Mutational analysis of a minibinder against ribosomal protein bL25

The binder covered a mixed surface of helices, strands and loops on the large ribosomal subunit protein bL25 from Chloroflexota, where nonpolar side chains lay among arginines and glutamates. All structures and outcomes described here were computed, and none was measured in a laboratory.

Target sequence: MSERIVIEAEPREIIGKQTSRLRREGWIPGVIYGRETPKTVQMEQRALRRALRVVGTAHLADLSVGGATHTVLVREIQQHATRGDIIHVDFMEVDMKSKLRASAAIVGTGEAPPEADGLGVATILLREVEIECLPEDLVAEIEFDLGLIATPEDVVYVRDLVAPKGVEILADPDTVVASFEYTTIEETEEEEGFIEGEESAEDVEVISRGKKEEEDF

Starting minibinder, 70 residues: GGYYYYDETQYIIRKFSKKELKELLKEIRKEGKEFLKEEGITLNIDRMSKFETLNFMYNNLRDYYEEVRQ

Here is the predicted structure of the unmutated complex.
């Protein structure tokens, strides 16, 4: 059972291009959609920022608009690219009895043996996955064991992930989640495969490539 | 953006021992409860997952944990 954070909001009359004035006055525009006609709202910037810092990616919130409460999921936060200022927030109103789709992070635990042996690194290539579940079953992340990458050739696919109870993963089962990457440049640098004492000198720069004759690379 | 700290959270989950992570999460929850009380926010931090708890730390307690950890 999860407690929901309360976000205070007001109905908003200012729309469209005029919303920059709201932001200068310390208000952030947003919208509630998904169950009823979309409602435009505004929220005090400082209070909204505090709430978004704690709401997480999988937490429902209660949005209080003029005394009326809406159970919502924060669907999108639009932020300024460099300063991070919040520009706009989309809230999706949820029905606690209906399944919804959301994103969950993919998090690796443990250690891949080839990585422990110093051969390279295990890399998580898919950081998020779409899930479908009832709101009460929302999770922020799906964990998997990096020990599944027992050799440099092993690959973790979406089908190898274990979804929590009530959660369905909506990605292609053959999508790669994680794999091993060698870090030694000497294996690929020859690009320069040569014997010591032999010669790097002449192939100065050249550089160099599958059958790579002048490959350098 | 500032609300989703995947790389930082993934690093801690991979690099900390099971014991170290358990102790860190305990401290984050302790400090997080005080933070939430001071801010007047009702949220049950004890129900957060590992990922959520670490992300909460980076959003709300970052200066504390950077000093404590290093």
């Amino acid at each position: 059972m999860s407690e929901r954070i309360v976000i205070e909001a007001e109905p908003r009359e200012i729309i469209g291009k005029q919303t920059s004035r709201l932001r200068r006055e310390g208000w952030i525009p947003g919208v509630i959609y998904g169950r009823e006609t979309p409602k435009t709202v505004q929220m005090e910037q400082r209070a909204l920022r505090r709430a978004l810092r704690v709401v997480g990616t999988a937490h429902l919130a209660d949005l209080s608009v003029g005394g009326a409460t809406h159970t919502v999921l924060v669907r999108e936060i639009q932020q300024h690219a460099t300063r991070g200022d919040i520009i706009h927030v989309d809230f999706m109103e949820v029905d606690m009895k209906s399944k919804l789709r959301a994103s969950a992070a993919i998090v690796g635990t443990g250690e891949a043996p080839p990585e422990a042996d110093g051969l390279g690194v295990a890399t998580i290539l898919l950081r998020e996955v779409e899930i479908e579940c009832l709101p009460e079953d929302l999770v922020a992340e799906i964990e998997f064991d990096l020990g599944l990458i027992a050799t440099p050739e092993d690959v973790v696919y979406v089908r190898d992930l274990v979804a929590p109870k009530g959660v369905e993963i909506l990605a292609d089962p053959d999508t790669v989640v994680a794999s091993f990457e060698y870090t030694t440049i000497e294996e690929t640098e020859e690009e320069e495969g040569f014997i010591e004492g032999e010669e790097s000198a002449e192939d100065v720069e050249v550089i160099s490539r599958g059958k790579k004759e002048e490959e350098d690379f | 953006g500032g609300y989703y700290y995947y790389d930082e959270t993934q690093y801690i989950i991979r690099k900390f021992s099971k014991k170290e992570l358990k102790e860190l999460l305990k401290e984050i929850r302790k400090e997080g409860k005080e933070f939430l009380k001071e801010e007047g926010i009702t949220l049950n931090i004890d129900r957060m997952s590992k990922f959520e708890t670490l992300n909460f730390m980076y959003n709300n307690l970052r200066d504390y944990y950077e000093e404590v950890r290093q």

In the starting model, the binder's first helix lay against the target's strands around V107, while its third helix reached from target E141 to R53. Each round mutated the best design so far, termed the reference. All mutations were in the binder.

In round 1, the Y3→F variant was predicted to perform better against the target than the reference. In the binder's N-terminal loop, tyrosine had rested against target L52, R53, I77, Q79 and I86. Phenylalanine kept these contacts and added target R49, although binder L43 lost touch with target V54. This largely nonpolar patch probably had little use for the hydroxyl. The variant became the reference.

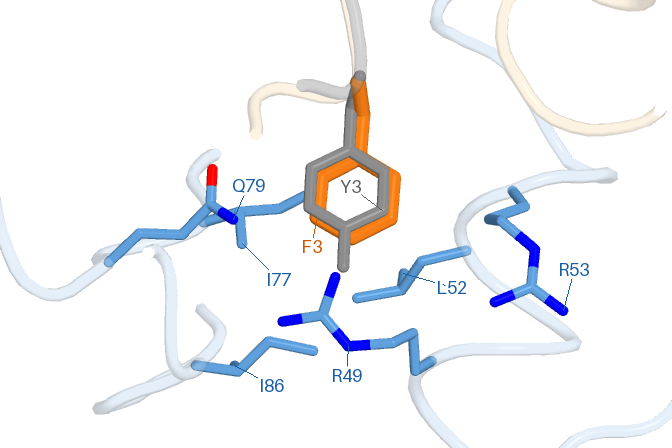
Y3→F beside target R49, L52, R53, I77, Q79 and I86, with the old side chain gray, the new one orange and target residues blue. These views use one predicted model apiece and draw its polar contacts as dashes; some don't hold up in repeat predictions, and the text doesn't count them.

In round 2, K18→Y, L21→M and I41→E made the predicted interaction far weaker. Binder K18 and L21, in the second helix, had made no lasting target contact, whereas loop residue I41 had lain against target I5 and V54. The variant could not be placed reliably. A carboxylate on that nonpolar patch was a plausible cause, but was not tested alone.

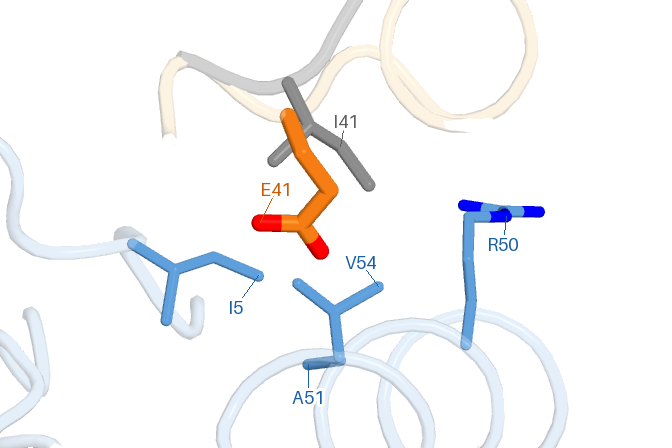
I41→E overlaid on the reference pose, near target I5, R50, A51 and V54.

Round 3 combined F3→Y, D7→Y and E20→K, a setback for predicted binding. Y3 formed a hydrogen bond with target R49 but left I86. In the first helix, Y7 replaced a salt bridge to target R127 with a hydrogen bond and packing, while position 20, in the second helix, stayed off the target. Binder F51 also lost its backbone hydrogen bond to target E141. The new contacts apparently did not repay these losses, and the reference stood.

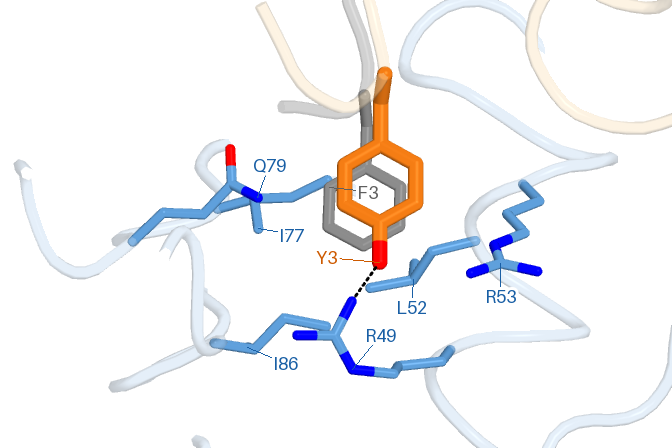
F3→Y with target R49, L52, R53, I77, Q79 and I86.

In round 4, the modelled variant carrying L21→W and N60→Y bound far less favorably than the reference and had no dependable pose. Binder N60, in the third helix, had lain against target R53 and hydrogen-bonded to its backbone, while L21 had no steady partner on the target. Tyrosine may have been too long to keep that bond, or tryptophan may have crowded the binder's fold.

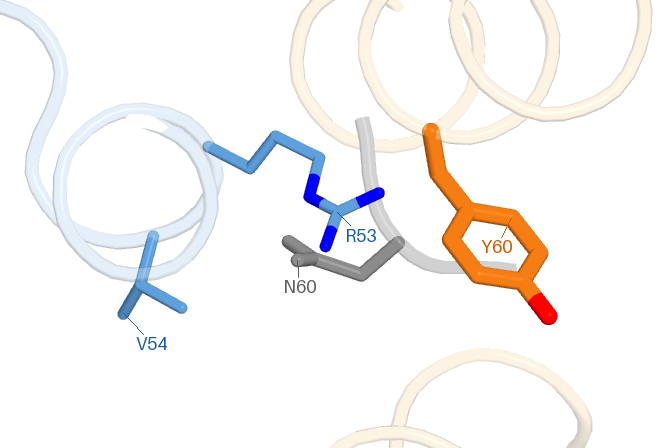
N60→Y with target R53 and V54.

For D7→Y alone, in round 5, the computed binding was essentially unchanged. The salt bridge to target R127 disappeared and tyrosine found no lasting partner, while binder L43 replaced L36 against target V54. The bridge therefore seemed dispensable here, suggesting that its loss alone did not explain round 3. The mutation was not carried forward.

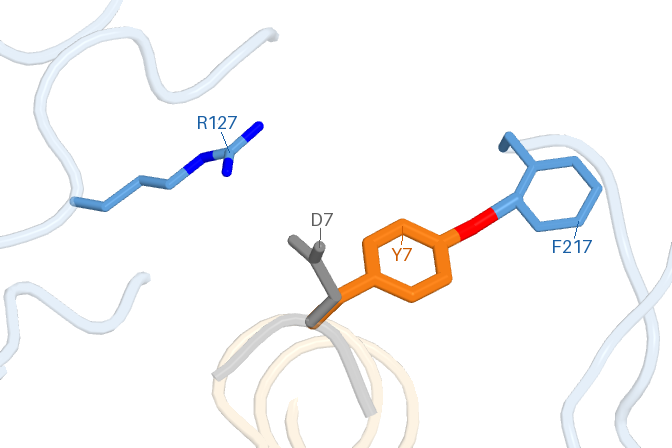
D7→Y with target R127 and F217.

With I13→T, in round 6, the binder was predicted to bind far less tightly. In the first helix, I13 had leaned on target V107, and the threonine variant had no well-defined placement. A smaller, more polar side chain probably covered that valine poorly.

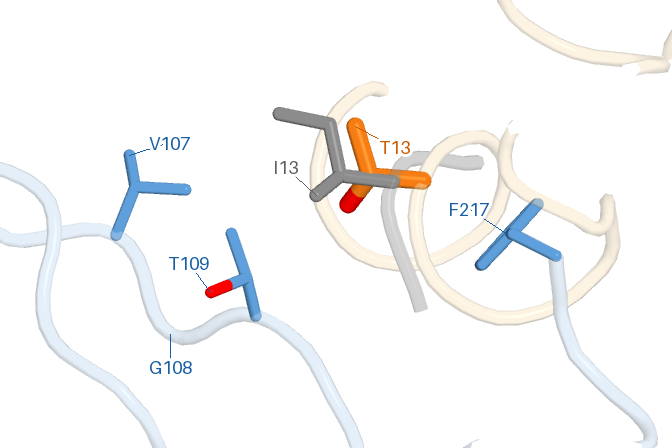
I13→T overlaid on the reference pose, near target V107, G108 and T109.

In round 7, the variant with F3→Y and T9→V was predicted to perform far worse than the reference, and its position on the target was uncertain. F3 had occupied the patch around target L52 and I77, while T9, in the first helix, had no regular target contact. Because tyrosine had fitted that patch in the starting design, suspicion fell on V9, although the contacts offered no explanation.

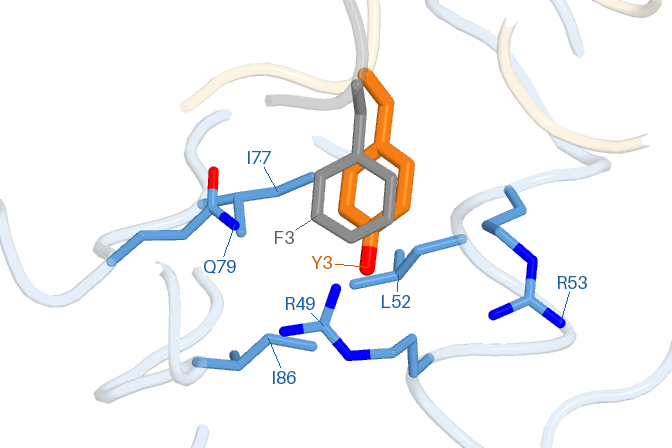
F3→Y overlaid on the reference pose, near target L52, R53, I77 and I86.

In round 8, Y6→D made the modelled interaction far weaker, leaving no reliable pose. This first-helix tyrosine had packed against target A105 and R127 and formed a hydrogen bond to the backbone of I106. Aspartate probably lacked both the surface and the reach to do the same, despite the nearby arginine's complementary charge.

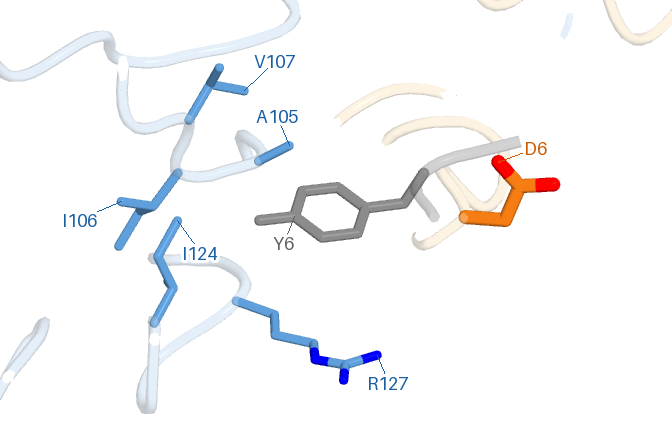
Y6→D with target A105, I106, V107, I124 and R127.

Round 9 paired I12→V with M48→T, at a large cost to predicted binding. Binder I12, in the first helix, had not engaged the target, whereas loop residue M48 had rested on target H59. The variant could not be positioned with confidence. Shorter side chains may have loosened either the binder's own packing or the histidine contact.

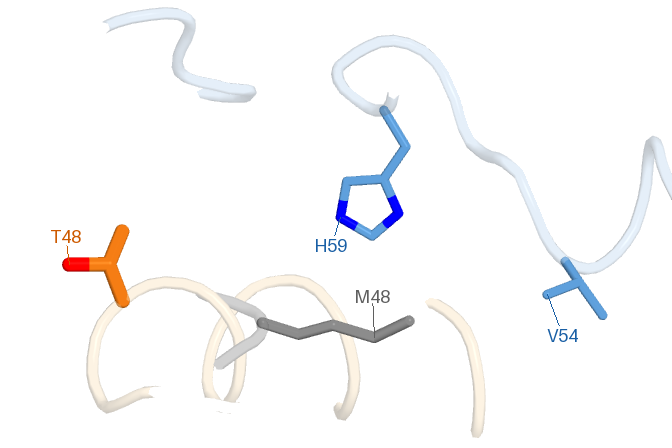
M48→T overlaid on the reference pose, near target V54 and H59.

In round 10, the modelled variant with F3→I, D7→S and K18→N bound far less favorably and had no trustworthy pose. It lacked the ring that had covered target L52 and I77 and the charge that had paired with target R127, while binder K18 had lain off the interface. Round 5 made the lost charge a less likely cause, but the effects were not separated.

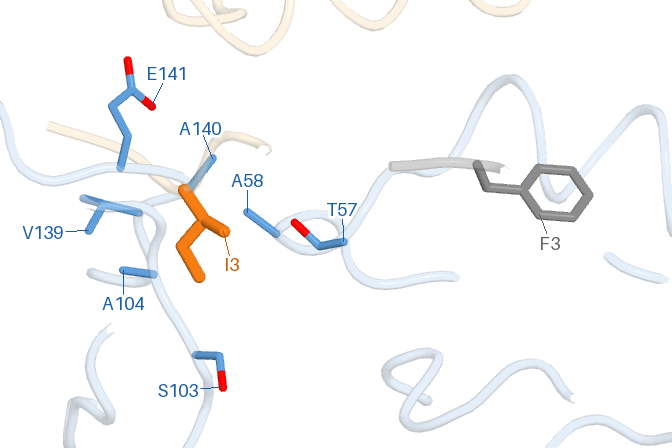
F3→I overlaid on the reference pose, with target T57, A58, A140 and E141.

For K18→I, in round 11, the computed change in binding was a large decrease, and no clear pose emerged. The lysine had no persistent target contact, so the contacts did not explain the result. It did suggest that replacing K18 could have contributed in rounds 2 and 10.

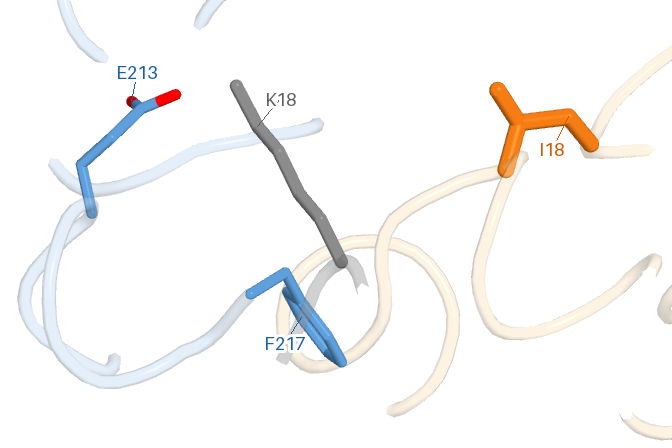
K18→I overlaid on the reference pose, near target E213 and F217.

With F56→M and N60→L, in round 12, the binder was expected to bind far less tightly. In the third helix, M56 packed against target V54, which phenylalanine had only grazed. L60 still touched target R53 but lost the hydrogen bond to its backbone. Elsewhere, binder D63 gained a salt bridge to R53, and binder F3 lost target R49. As in round 4, the missing asparagine may have mattered, though it was never changed alone.

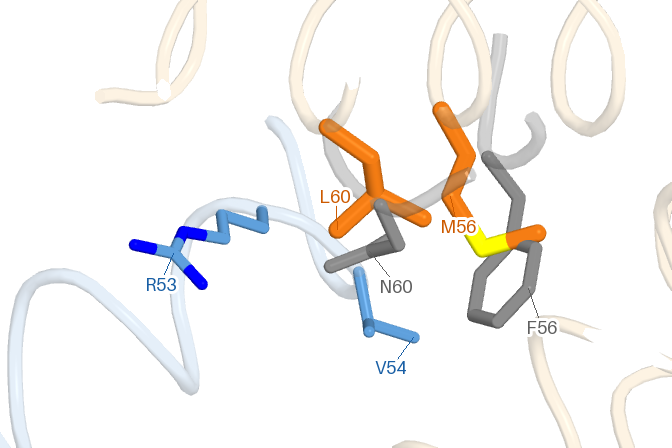
N60→L and F56→M with target R53 and V54.

In round 13, the variant with D7→N and R47→F was predicted to perform far worse, and its placement was unresolved. Binder D7 and loop residue R47 had formed salt bridges with target R127 and E3, respectively, which neither neutral replacement could retain. Given the tolerance of D7→Y, position 47 was the likelier cause, though unproven.

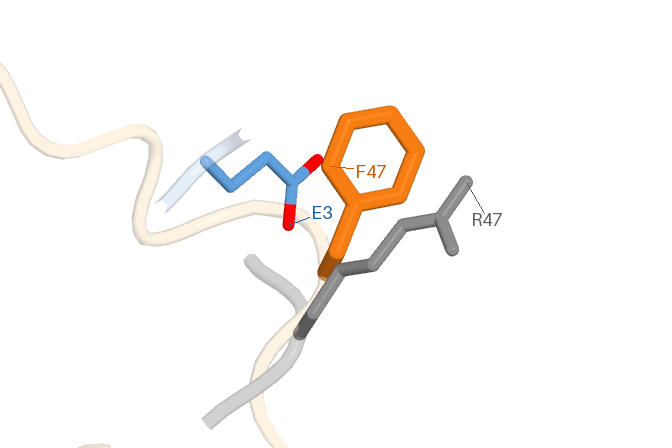
R47→F overlaid on the reference pose, near target E3.

In round 14, F3→N and S49→A made the predicted interaction far weaker, with no credible pose. Asparagine replaced the ring on the nonpolar patch around target L52 and I77 with a small polar group. Alanine removed the loop hydroxyl that had hydrogen-bonded to target E141. Either loss could have mattered, and the round 1 design remained the reference.

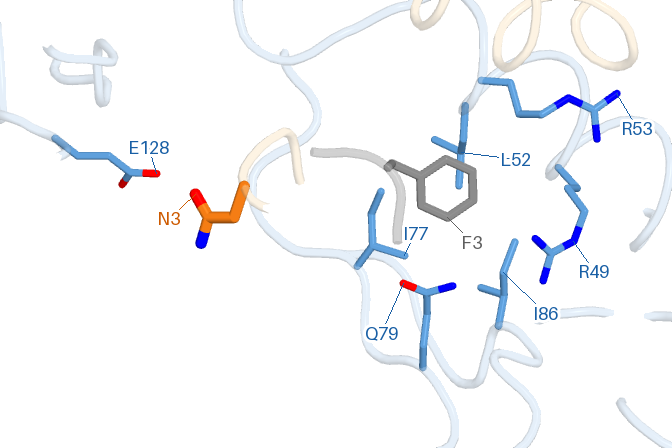
F3→N overlaid on the reference pose, near target L52, R53, I77 and I86.

Round 15 combined F3→Y, T9→V and K50→L, a gain for predicted binding. Y3 held its patch apart from target R49, and V9 stayed off the target. At the start of the third helix, L50 gave up lysine's salt bridge to target E143 and made a backbone hydrogen bond to E141. Binder L43 replaced L36 on target V54, and binder I41 left target I5. Only K50→L distinguished this variant from that of round 7, so it accounted for the recovery in this background, perhaps by seating the backbone better against the target strand. All three mutations were carried forward.

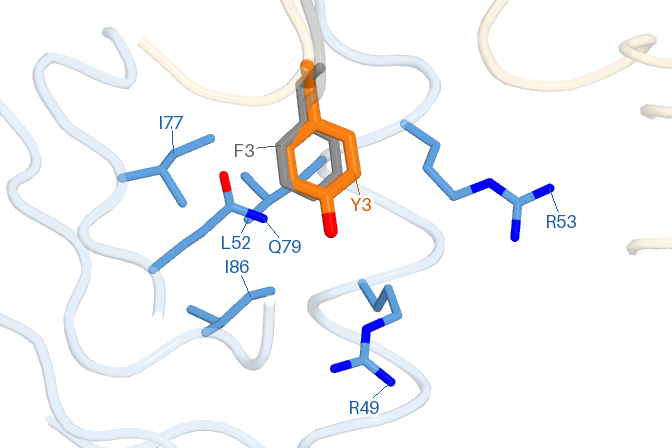
F3→Y beside target R49, L52, R53, I77, Q79 and I86.

In round 16, the modelled variant with E20→K and F35→Y bound more favorably than the new reference. Neither second-helix position made steady target contact before or after. The binder shifted, restoring its I41 contact with target I5 and losing its Y4 contact with target T57. The benefit was presumably indirect and could not be assigned to either mutation. Both were retained.

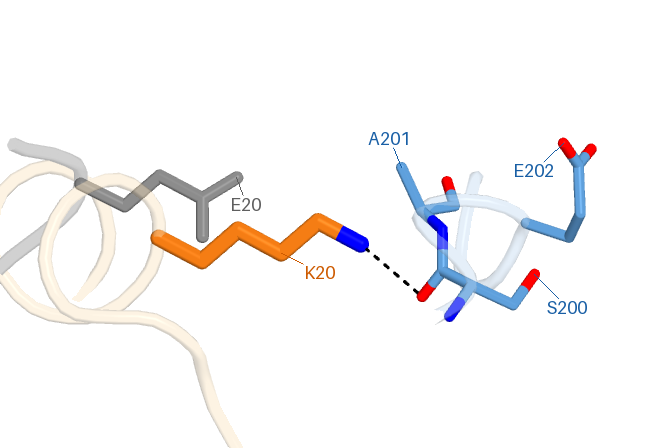
E20→K with target S200, A201 and E202.

For M48→F, in round 17, the computed change in binding was a decrease. The loop methionine had by now only brushed target V54, whereas phenylalanine settled against H59. The pose moved, and binder G2 lost its backbone hydrogen bond to target Q79. The rigid ring may have gained a local contact at the expense of the overall fit, and it was not kept.

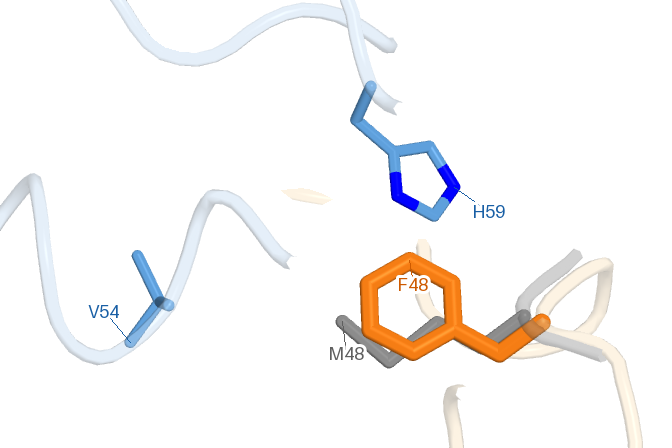
M48→F with target V54 and H59.

The best design overall was that of round 16, which differed from the start by T9→V, E20→K, F35→Y and K50→L. It was predicted to bind far better than the starting design, with a confidently modelled interface.

Final sequence: GGYYYYDEVQYIIRKFSKKKLKELLKEIRKEGKEYLKEEGITLNIDRMSLFETLNFMYNNLRDYYEEVRQ

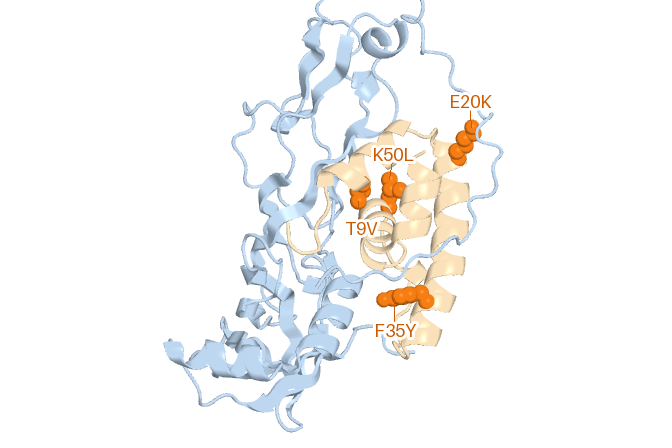
The whole final complex, with the target pale blue, the binder pale orange and side chains that differ from the start as orange spheres.

Against this target, the predictions favored an aromatic ring at binder position 3 for the patch around target L52 and I77, tyrosine at 6 for target A105 and the I106 backbone, and isoleucine at 13 over target V107. Leucine was preferred to lysine at 50 in the background tested, alongside hydrogen bonds from binder residues 49 to 51 to target E141. Combined mutations gave more tentative support to nonpolar I41 near target V54, to N60 at the target R53 backbone, and to K20 with Y35 away from the interface. Binder Q10, R14, E39, F51 and E52 also carried contacts but were never varied. The predictions argued against small polar replacements on the nonpolar patches, against phenylalanine at 48, and against replacing K18, which touched target T109 in the final model. Overall, they appeared to favor nonpolar coverage and backbone hydrogen bonds over the salt bridges to target R127 and E143.